# Side-chain chemistry of a minibinder against Cas6

The site on the bacterial CRISPR-associated endoribonuclease Cas6 poses a mixed chemical problem. A helical stretch exposes leucines and aromatic rings among charged residues, while nearby strands and loops offer polar side chains and backbone groups. A binder must cover the nonpolar surface without burying polar groups that lack partners.

Target sequence: MFPPSDLHLYAVVFRLSALHPGAIPGDHGDQARAALFDLIQRGDFPLAQRLHDLNDHKPYTISLLEGGKRGADRALHFGTGITAHWRFTLLHEPAFEALLKRYLLSRELPHIRIGALEFAITDAFASGRSHPESGYTALADLQTRWNQATESLPPAFILEFCSPTGFNLGQDKTTGERRWRALPEPRLIFSALRKKWARLGGIDPGDDFDQWVEAHVEAEPMHLETRTVLVERRPLRGFVGRVRFRVRGDSKWWAVVHLLADLAFWTGIGYQTTRGMGQVRRISE

Starting design, a 90-residue minibinder: MSQNEEFVIKMLFMNDDPSEDAAHFAFIILKLMEEQVKSSSSDSPEDHELLDKAEDVLEEIDSMVKEGKSPEEIKDILEDMLEEYDKYLE

In silico complex, binder last:
């Protein structure tokens, strides 16, 4: 239904200040998603409805709040005035414009409600120079950034999986139960990223790429653990930590792997990136 | 400028951004302003005058990028246009 992405992708970070003491679920992805829709609909109600009705391939991602105190009850606790940071990405330029309409054309101060708590937005960052987890990029720049000789490309890179990441492999044909993978398998990671890239309008190397990744890209976990997260009241296992990826042998698509590693900053990896799962960043060695 | 306009400017414009980035965000803001004028008005001479000024600012910003002007200079001309828009609303 939605067209491929416009020319640009956006990562926005809000600094929030709690207006009241209280607690929210530690796994508040559903509540954070509702908050993003509230913001978008105030600027463009038809767009928010279209985004809400999407079944697949949602042009946004949402992180959980960073801040407050995590208690033994696994809830996130805030006192009045306690700061949090909230990151989300918009992979559809009209959604970013809807945020700007809300703030530019409105006389109300923006408030964010996550579960039972309300927050003031005290700062916002959309430039990578203002906050390292914010920024914007042209889709075309991602596509061309790594167009260079293979010998000049770094032969390895590290991804940090900042929130639980996992993959839905469909239903078992015998039992009907969900097949699930919570391991950083290169084929699963880069095939998912390739498909997101193609849906955004990027050049798709196709299914042969997936088989090449399995043969030639190795994962070297540096630190990895598994956590359970509640998403829509379902427990999902996901991995967090740092994984090094390295090319071996044939390097014909290694530039594409670098491209997809950069894409992950905007799209996340795996299942439920719209509810806090699969948030990742590339880190320097 | 209004509090919300100041918030948006602070969100989008940084001292050390490339001038192309500043121009990109200025274009988005001016486009949204023009859409608001076109959607809420009845084609008055005042509407035409404001839209003409916005188009002039767009052309000036494009020239400023080509001339190597700073992102701060681009922000300043945008802020001047937002003040014109605020007067139009009052």
């Amino acid at each position: 239904m939605f067209p491929p992405s416009d020319l640009h992708l956006y990562a926005v970070v809000f600094r929030l200040s709690a207006l009241h003491p209280g607690a929210i679920p530690g796994d508040h992805g559903d509540q954070a998603r509702a908050a993003l829709f509230d913001l978008i609909q105030r600027g463009d109600f038809p767009l928010a409805q279209r985004l809400h009705d999407l079944n697949d391939h949602k042009p946004y991602t949402i992180s959980l709040l960073e801040g407050g105190k995590r208690g033994a009850d696994r809830a996130l606790h805030f006192g009045t005035g306690i700061t949090a940071h909230w990151r989300f990405t918009l992979l559809h330029e009209p959604a970013f414009e809807a945020l700007l309409k809300r703030y530019l054309l409105s006389r109300e101060l923006p408030h964010i409600r996550i579960g039972a708590l309300e927050f003031a937005i005290t700062d916002a960052f959309a430039s990578g120079r203002s906050h390292p987890e914010s920024g914007y990029t042209a889709l075309a720049d991602l596509q061309t950034r790594w167009n260079q000789a293979t010998e000049s490309l770094p032969p390895a890179f590290i991804l940090e999986f900042c929130s639980p990441t996992g993959f839905n492999l469909g239903q078992d044909k015998t039992t009907g139960e969900r097949r699930w993978r919570a391991l950083p398998e290169p084929r699963l990671i880069f095939s998912a990223l390739r498909k997101k890239w193609a849906r955004l309008g990027g050049i798709d190397p196709g299914d042969d790429f997936d088989q090449w990744v399995e043969a030639h890209v190795e994962a070297e976990p540096m630190h990895l653990e598994t956590r359970t997260v509640l998403v829509e009241r379902r427990p999902l296992r996901g991995f967090v930590g740092r994984v090094r990826f390295r090319v071996r042998g044939d390097s014909k698509w290694w530039a594409v792997v670098h491209l997809l590693a950069d894409l992950a900053f905007w799209t996340g990896i795996g299942y439920q990136t719209t509810r806090g799962m699969g948030q990742v960043r590339r880190i320097s060695e | 400028m209004s509090q919300n306009e100041e918030f948006v400017i602070k969100m989008l414009f940084m001292n050390d951004d490339p001038s192309e980035d500043a121009a990109h965000f200025a274009f988005i803001i001016l486009k949204l302003m023009e859409e608001q004028v076109k959607s809420s008005s009845s084609d008055s001479p005042e509407d035409h005058e404001l839209l003409d000024k916005a188009e002039d600012v767009l052309e000036e910003i494009d020239s400023m990028v080509k001339e190597g002007k700073s992102p701060e200079e681009i922000k300043d001309i945008l802020e001047d246009m937002l003040e014109e828009y605020d007067k139009y609303l009052e």

All structures and outcomes here are computed, and none is measured. Edits are always to the binder, and each variant is compared with the current lead, the best design up to that point.

## 1. F7→L/E90→Q

F7→L/E90→Q comes out far behind the starting design in the prediction. Binder F7, in helix 1, lies against target I121, D123 and A124, whereas the terminal E90 has no lasting contact. The variant cannot be placed reliably on the target. Leucine may fill the ring's space poorly, although the two edits are not separated.

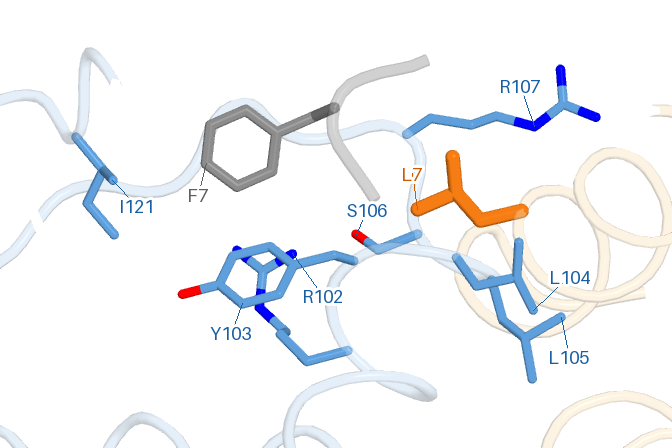
F7→L is overlaid on the earlier pose near target Y103, L104 and I121, with the old side chain gray, the new one orange and target residues blue. Here and below, any dashes link polar atoms that lie close in one sampled model; the discussion ignores those that don't recur across predictions.

## 2. H24→T/E35→G

This pair is predicted to be strongly deleterious, with no dependable binding arrangement. In helix 2, binder H24 rests against target H8 and Y136 and hydrogen-bonds to Y10, while binder E35 only grazes target K101. Threonine is probably too short to replace the imidazole, and glycine may loosen the helix.

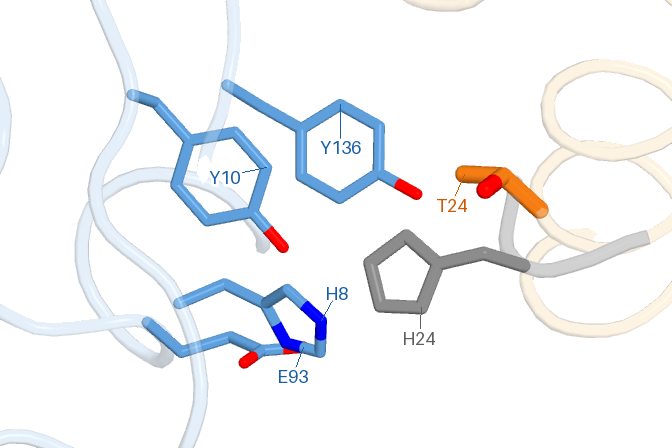
H24→T is overlaid on the earlier pose beside target H8, Y10 and Y136.

## 3. F25→P/L32→K

A large drop in affinity is expected for F25→P/L32→K, whose position on the target is uncertain. Both edits alter nonpolar contacts of helix 2: binder F25 meets target F96 and Y136, and binder L32 meets target L100 and K101. Proline removes a ring and disrupts helical hydrogen bonding, while lysine would bring positive charge near K101. Either could account for the loss.

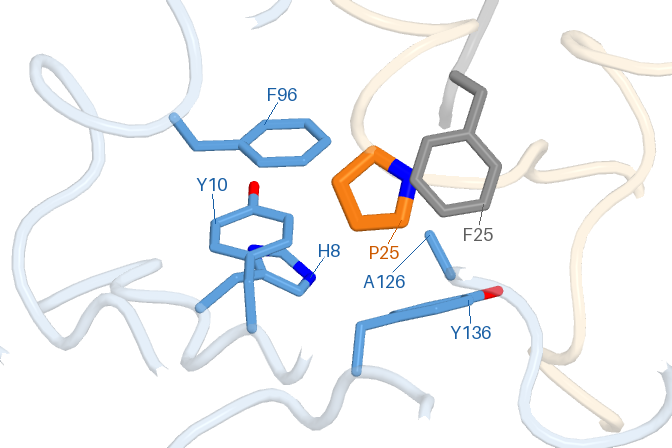
F25→P is shown with target Y10, F96 and Y136.

## 4. E5→Q/E20→D

E5→Q/E20→D is predicted to be neutral, so the starting design remains the current lead. Binder position 5 leans on target L104 as either acid or amide. Shortening binder E20 removes only a glancing contact with target Y136. Neither change appears to disturb anything important.

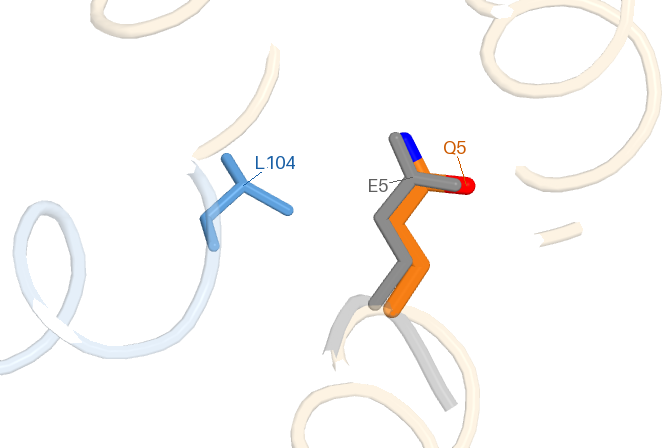
E5→Q is shown beside target L104.

## 5. Y85→F

Removing the hydroxyl with Y85→F is predicted to stabilize the complex, and this variant becomes the current lead. Binder Y85, in helix 4, touches target L105, yet phenylalanine makes no consistent target contact. Packing against target R129 also passes from binder D16 to D17. These contacts do not explain the gain, though a less polar ring might sit better within the binder itself.

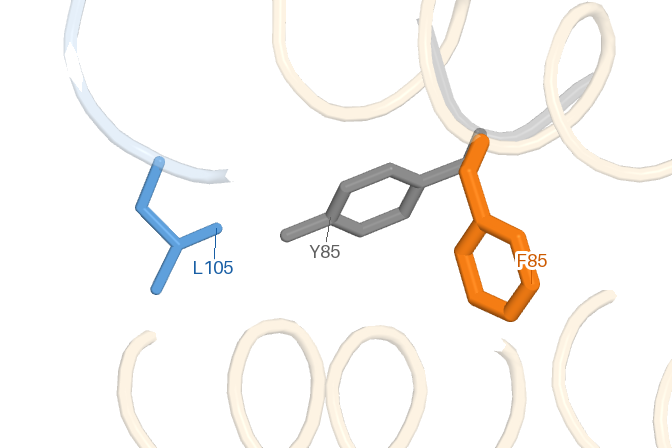
Y85→F is shown near target L105.

## 6. D17→E/L32→F

This variant scores far below the current lead. Binder D17, in the loop after helix 1, hydrogen-bonds to target S127 and forms a salt bridge with R129; glutamate keeps only the S127 interactions. At binder position 32, phenylalanine retains target K101 and L104 but trades L100 for L105. Binder L12 also loses L100. New contacts from binder N4 and M14 apparently cannot offset the broken bridge, the uncovered leucine, or both.

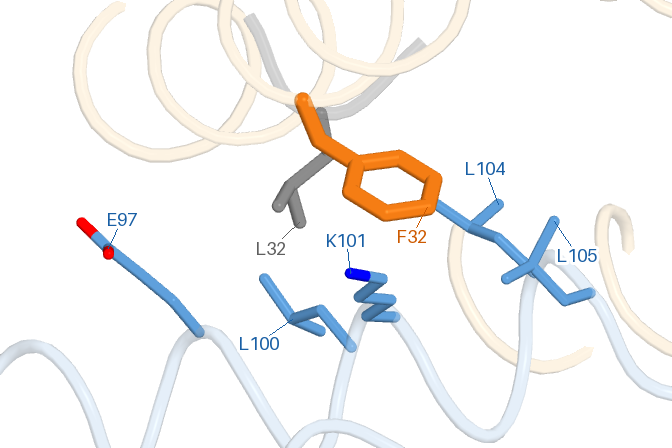
L32→F is shown among target L100, K101, L104 and L105.

## 7. L12→E/I28→V

L12→E/I28→V is predicted to destabilize the complex severely. Binder L12, in helix 1, covers target L100, but in the variant the binder shifts and the glutamate lies near the similarly charged target D123. Binder position 28, now smaller, moves from target F96 to L100, and binder N4 loses its hydrogen bonds to the backbone of target Y103 and S106. Replacing nonpolar contact with repulsion is a plausible cause, though valine may contribute.

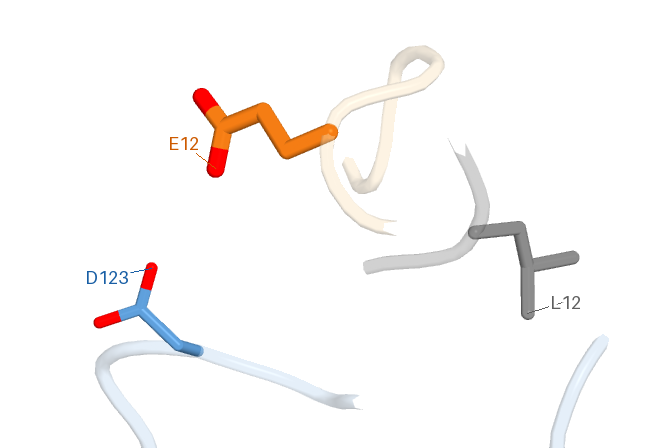
L12→E is shown near target D123, with the old binder overlaid on the new pose.

## 8. N4→S/D21→T

The prediction puts N4→S/D21→T level with the current lead, and it is not kept. Serine at binder position 4 still touches target Y103 and bonds to the S106 backbone, but loses the Y103 hydrogen bond and the L109 contact. Threonine at binder position 21 rests on target Y136, as aspartate does. Binder D16 gains a salt bridge to target R129 as D17 loses its S127 bond and R129 packing, so the changes may roughly cancel.

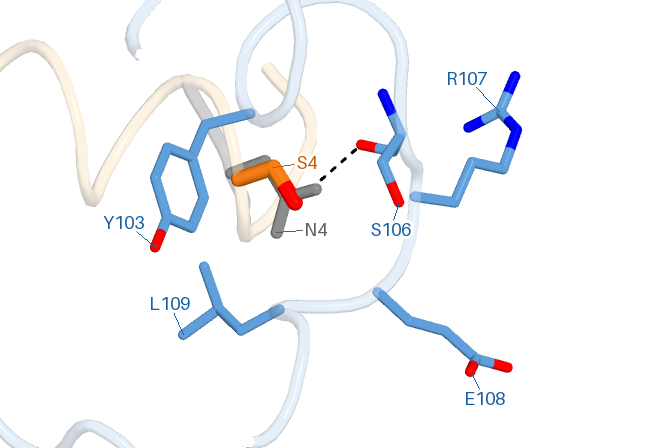
N4→S is shown with target Y103, S106 and L109.

## 9. S2→T/V8→L

S2→T/V8→L is expected to enhance affinity greatly and becomes the current lead, retaining F85. Binder V8, in helix 1, contacts target Y103 and L104; the longer leucine keeps Y103 and reaches L100. Binder F85 now meets target L104 and L105, while binder I29 and L32 leave L104 and binder N4 loses its bond to the Y103 backbone. Since binder T2 merely brushes target R107, better filling of the nonpolar patch by L8 is the likelier explanation, though it is not tested alone.

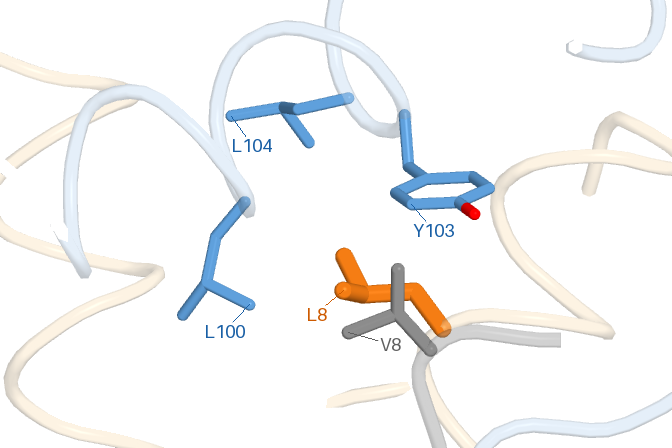
V8→L is shown against target L100, Y103 and L104.

## 10. F27→Q

F27→Q is predicted to make little difference and is not carried forward. Binder F27, in helix 2, only skims target F2, and glutamine has no persistent partner. The salt bridge from binder K31 to target E97 also disappears, suggesting that neither interaction is essential here.

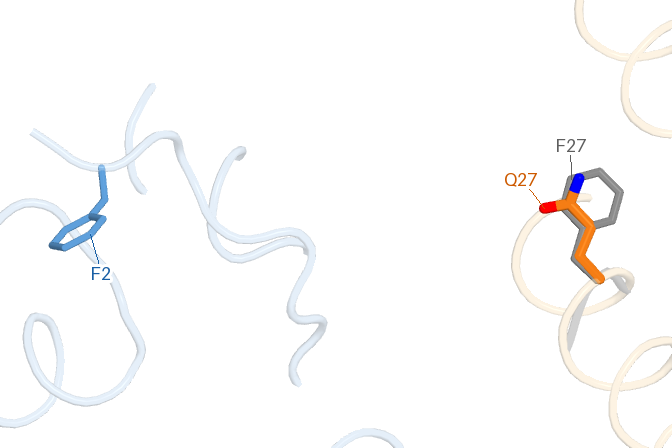
F27→Q is shown near target F2.

## 11. L12→K/L32→K

With L12→K/L32→K, the design comes out far behind in the prediction and has no well-defined placement. Both binder leucines cover target L100, and L32 also touches target K101. Lysines would put charge on this nonpolar patch, probably at a high cost in lost hydration. Position 12 has now fared badly with either charge, though always alongside another edit.

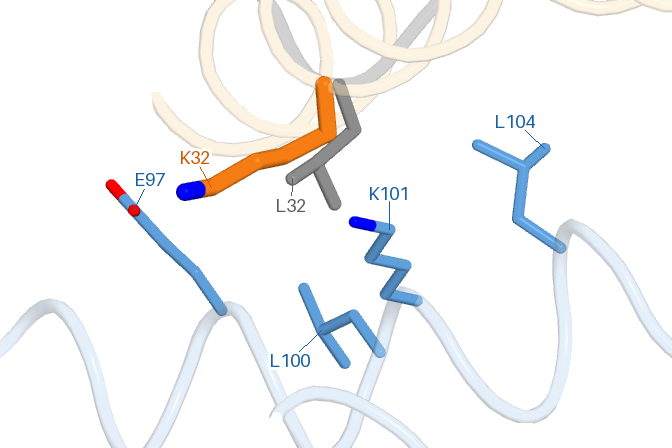
L32→K is overlaid on the earlier pose near target E97, L100, K101 and L104.

## 12. D17→E/K31→R

Although both edits preserve charge, D17→E/K31→R is predicted to be highly deleterious. Binder D17 has only faint contact with target S127 and R129 in the current lead, and glutamate makes a hydrogen bond to S127. Arginine at binder position 31 keeps the salt bridge to target E97 but no longer packs against it. Binder M11 loses target V12, while binder P18 and I28 gain contacts. These modest changes do not account for so large a drop.

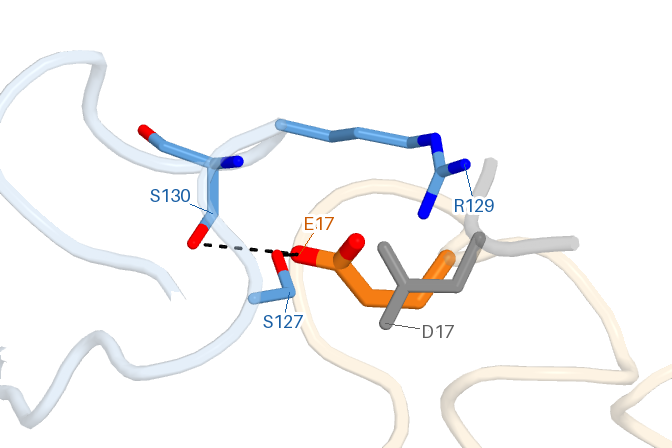
D17→E is shown with target S127, R129 and S130, the old binder overlaid on the new pose.

## 13. D17→E/L82→D

D17→E/L82→D scores far below the current lead, and no reliable complex emerges. Binder L82, in helix 4, has little contact with target L104, so aspartate might instead harm the binder's own packing. Glutamate again lengthens the loop residue beside target S127 and R129. Every variant containing D17→E has fared badly, which makes it suspect without isolating its effect.

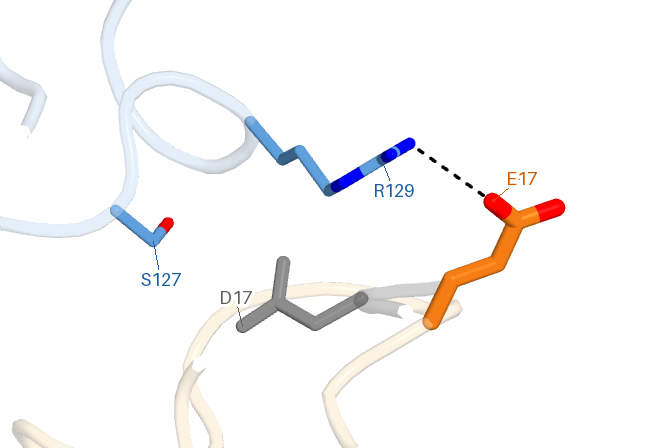
D17→E is shown beside target S127 and R129.

## 14. E5→Q/F7→Q

E5→Q/F7→Q comes out ahead in the prediction and becomes the current lead. Binder Q5 turns a marginal contact into packing against target L104 and a hydrogen bond to its backbone. Binder F7 spreads over target Y103 and I121 through A124; glutamine covers less, but hydrogen-bonds to Y103 and the I121 backbone. Binder M11 gains target Y103 and F125 while losing V12.

Position 7 therefore does not need a ring, and an amide may suit it by satisfying polar groups that leucine cannot. E5→Q shows no benefit in variant 4, but the background differs, so the credit cannot be assigned to either edit alone.

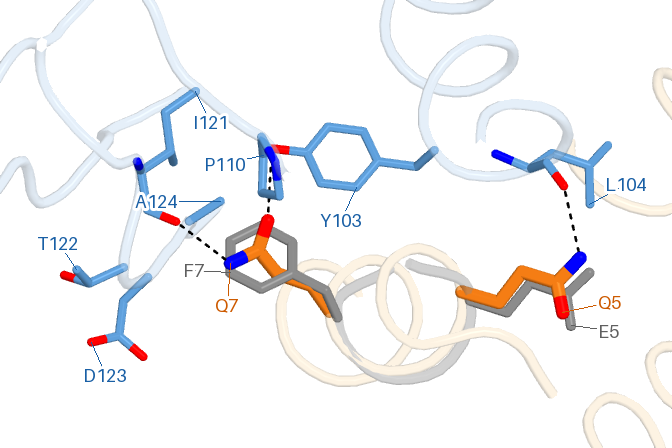
F7→Q and E5→Q are shown with target Y103, L104 and I121 through A124.

## 15. Q3→P/Q36→Y

This pair is predicted to be neutral, leaving the current lead in place. Proline at binder position 3 gives up contact with target L109, perhaps cheaply because it sits at the start of helix 1. At binder position 36, tyrosine rests on target L105 just as glutamine does, and the larger ring finds no new partner.

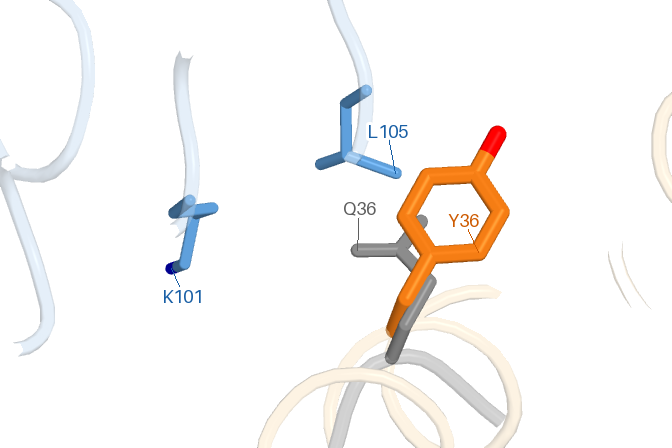
Q36→Y is shown near target K101 and L105.

## The final design

The best design overall is variant 14, which carries S2→T/E5→Q/F7→Q/V8→L/Y85→F. It scores far above the starting design, and its interface is predicted with confidence.

Final sequence: MTQNQEQLIKMLFMNDDPSEDAAHFAFIILKLMEEQVKSSSSDSPEDHELLDKAEDVLEEIDSMVKEGKSPEEIKDILEDMLEEFDKYLE

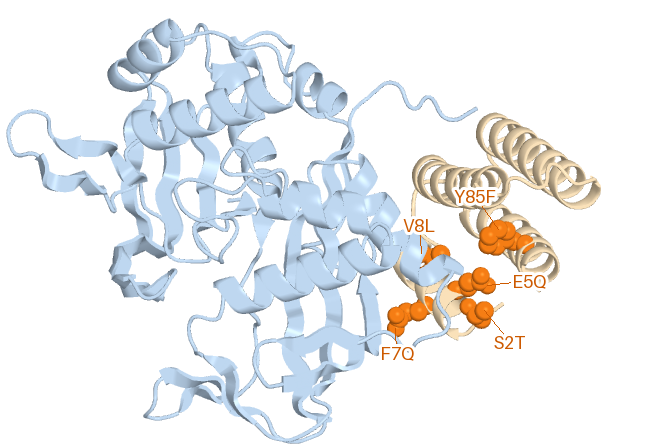
The final complex shows the target in pale blue and the binder in pale orange, with side chains that differ from the start as orange spheres.

## What the predictions favor at this site

The predictions favor nonpolar coverage of the target helix, with leucines at binder positions 8, 12 and 32 around target L100. Binder F25 and I28 cover target F96, binder M11 spans target Y103 and A124 through A126, and binder F85 meets target L104 and L105.

Around this core, the favored design uses amides at binder positions 4, 5 and 7 to bond with the target backbone and Y103. It retains binder H24 against target H8, Y10 and Y136, binder D17 beside target S127 and R129, and binder K10 paired with target D123. Binder positions 3, 4, 20, 21, 27 and 36 appear to tolerate the replacements tried.

The changes to avoid are charge at binder positions 12, 32 or 82, a bulky ring at 32, glutamate at 17, leucine at 7, threonine at 24, and proline or glycine within helix 2. Each warning comes from paired edits, so the evidence is firmest where poor predictions recur, at positions 12, 17 and 32.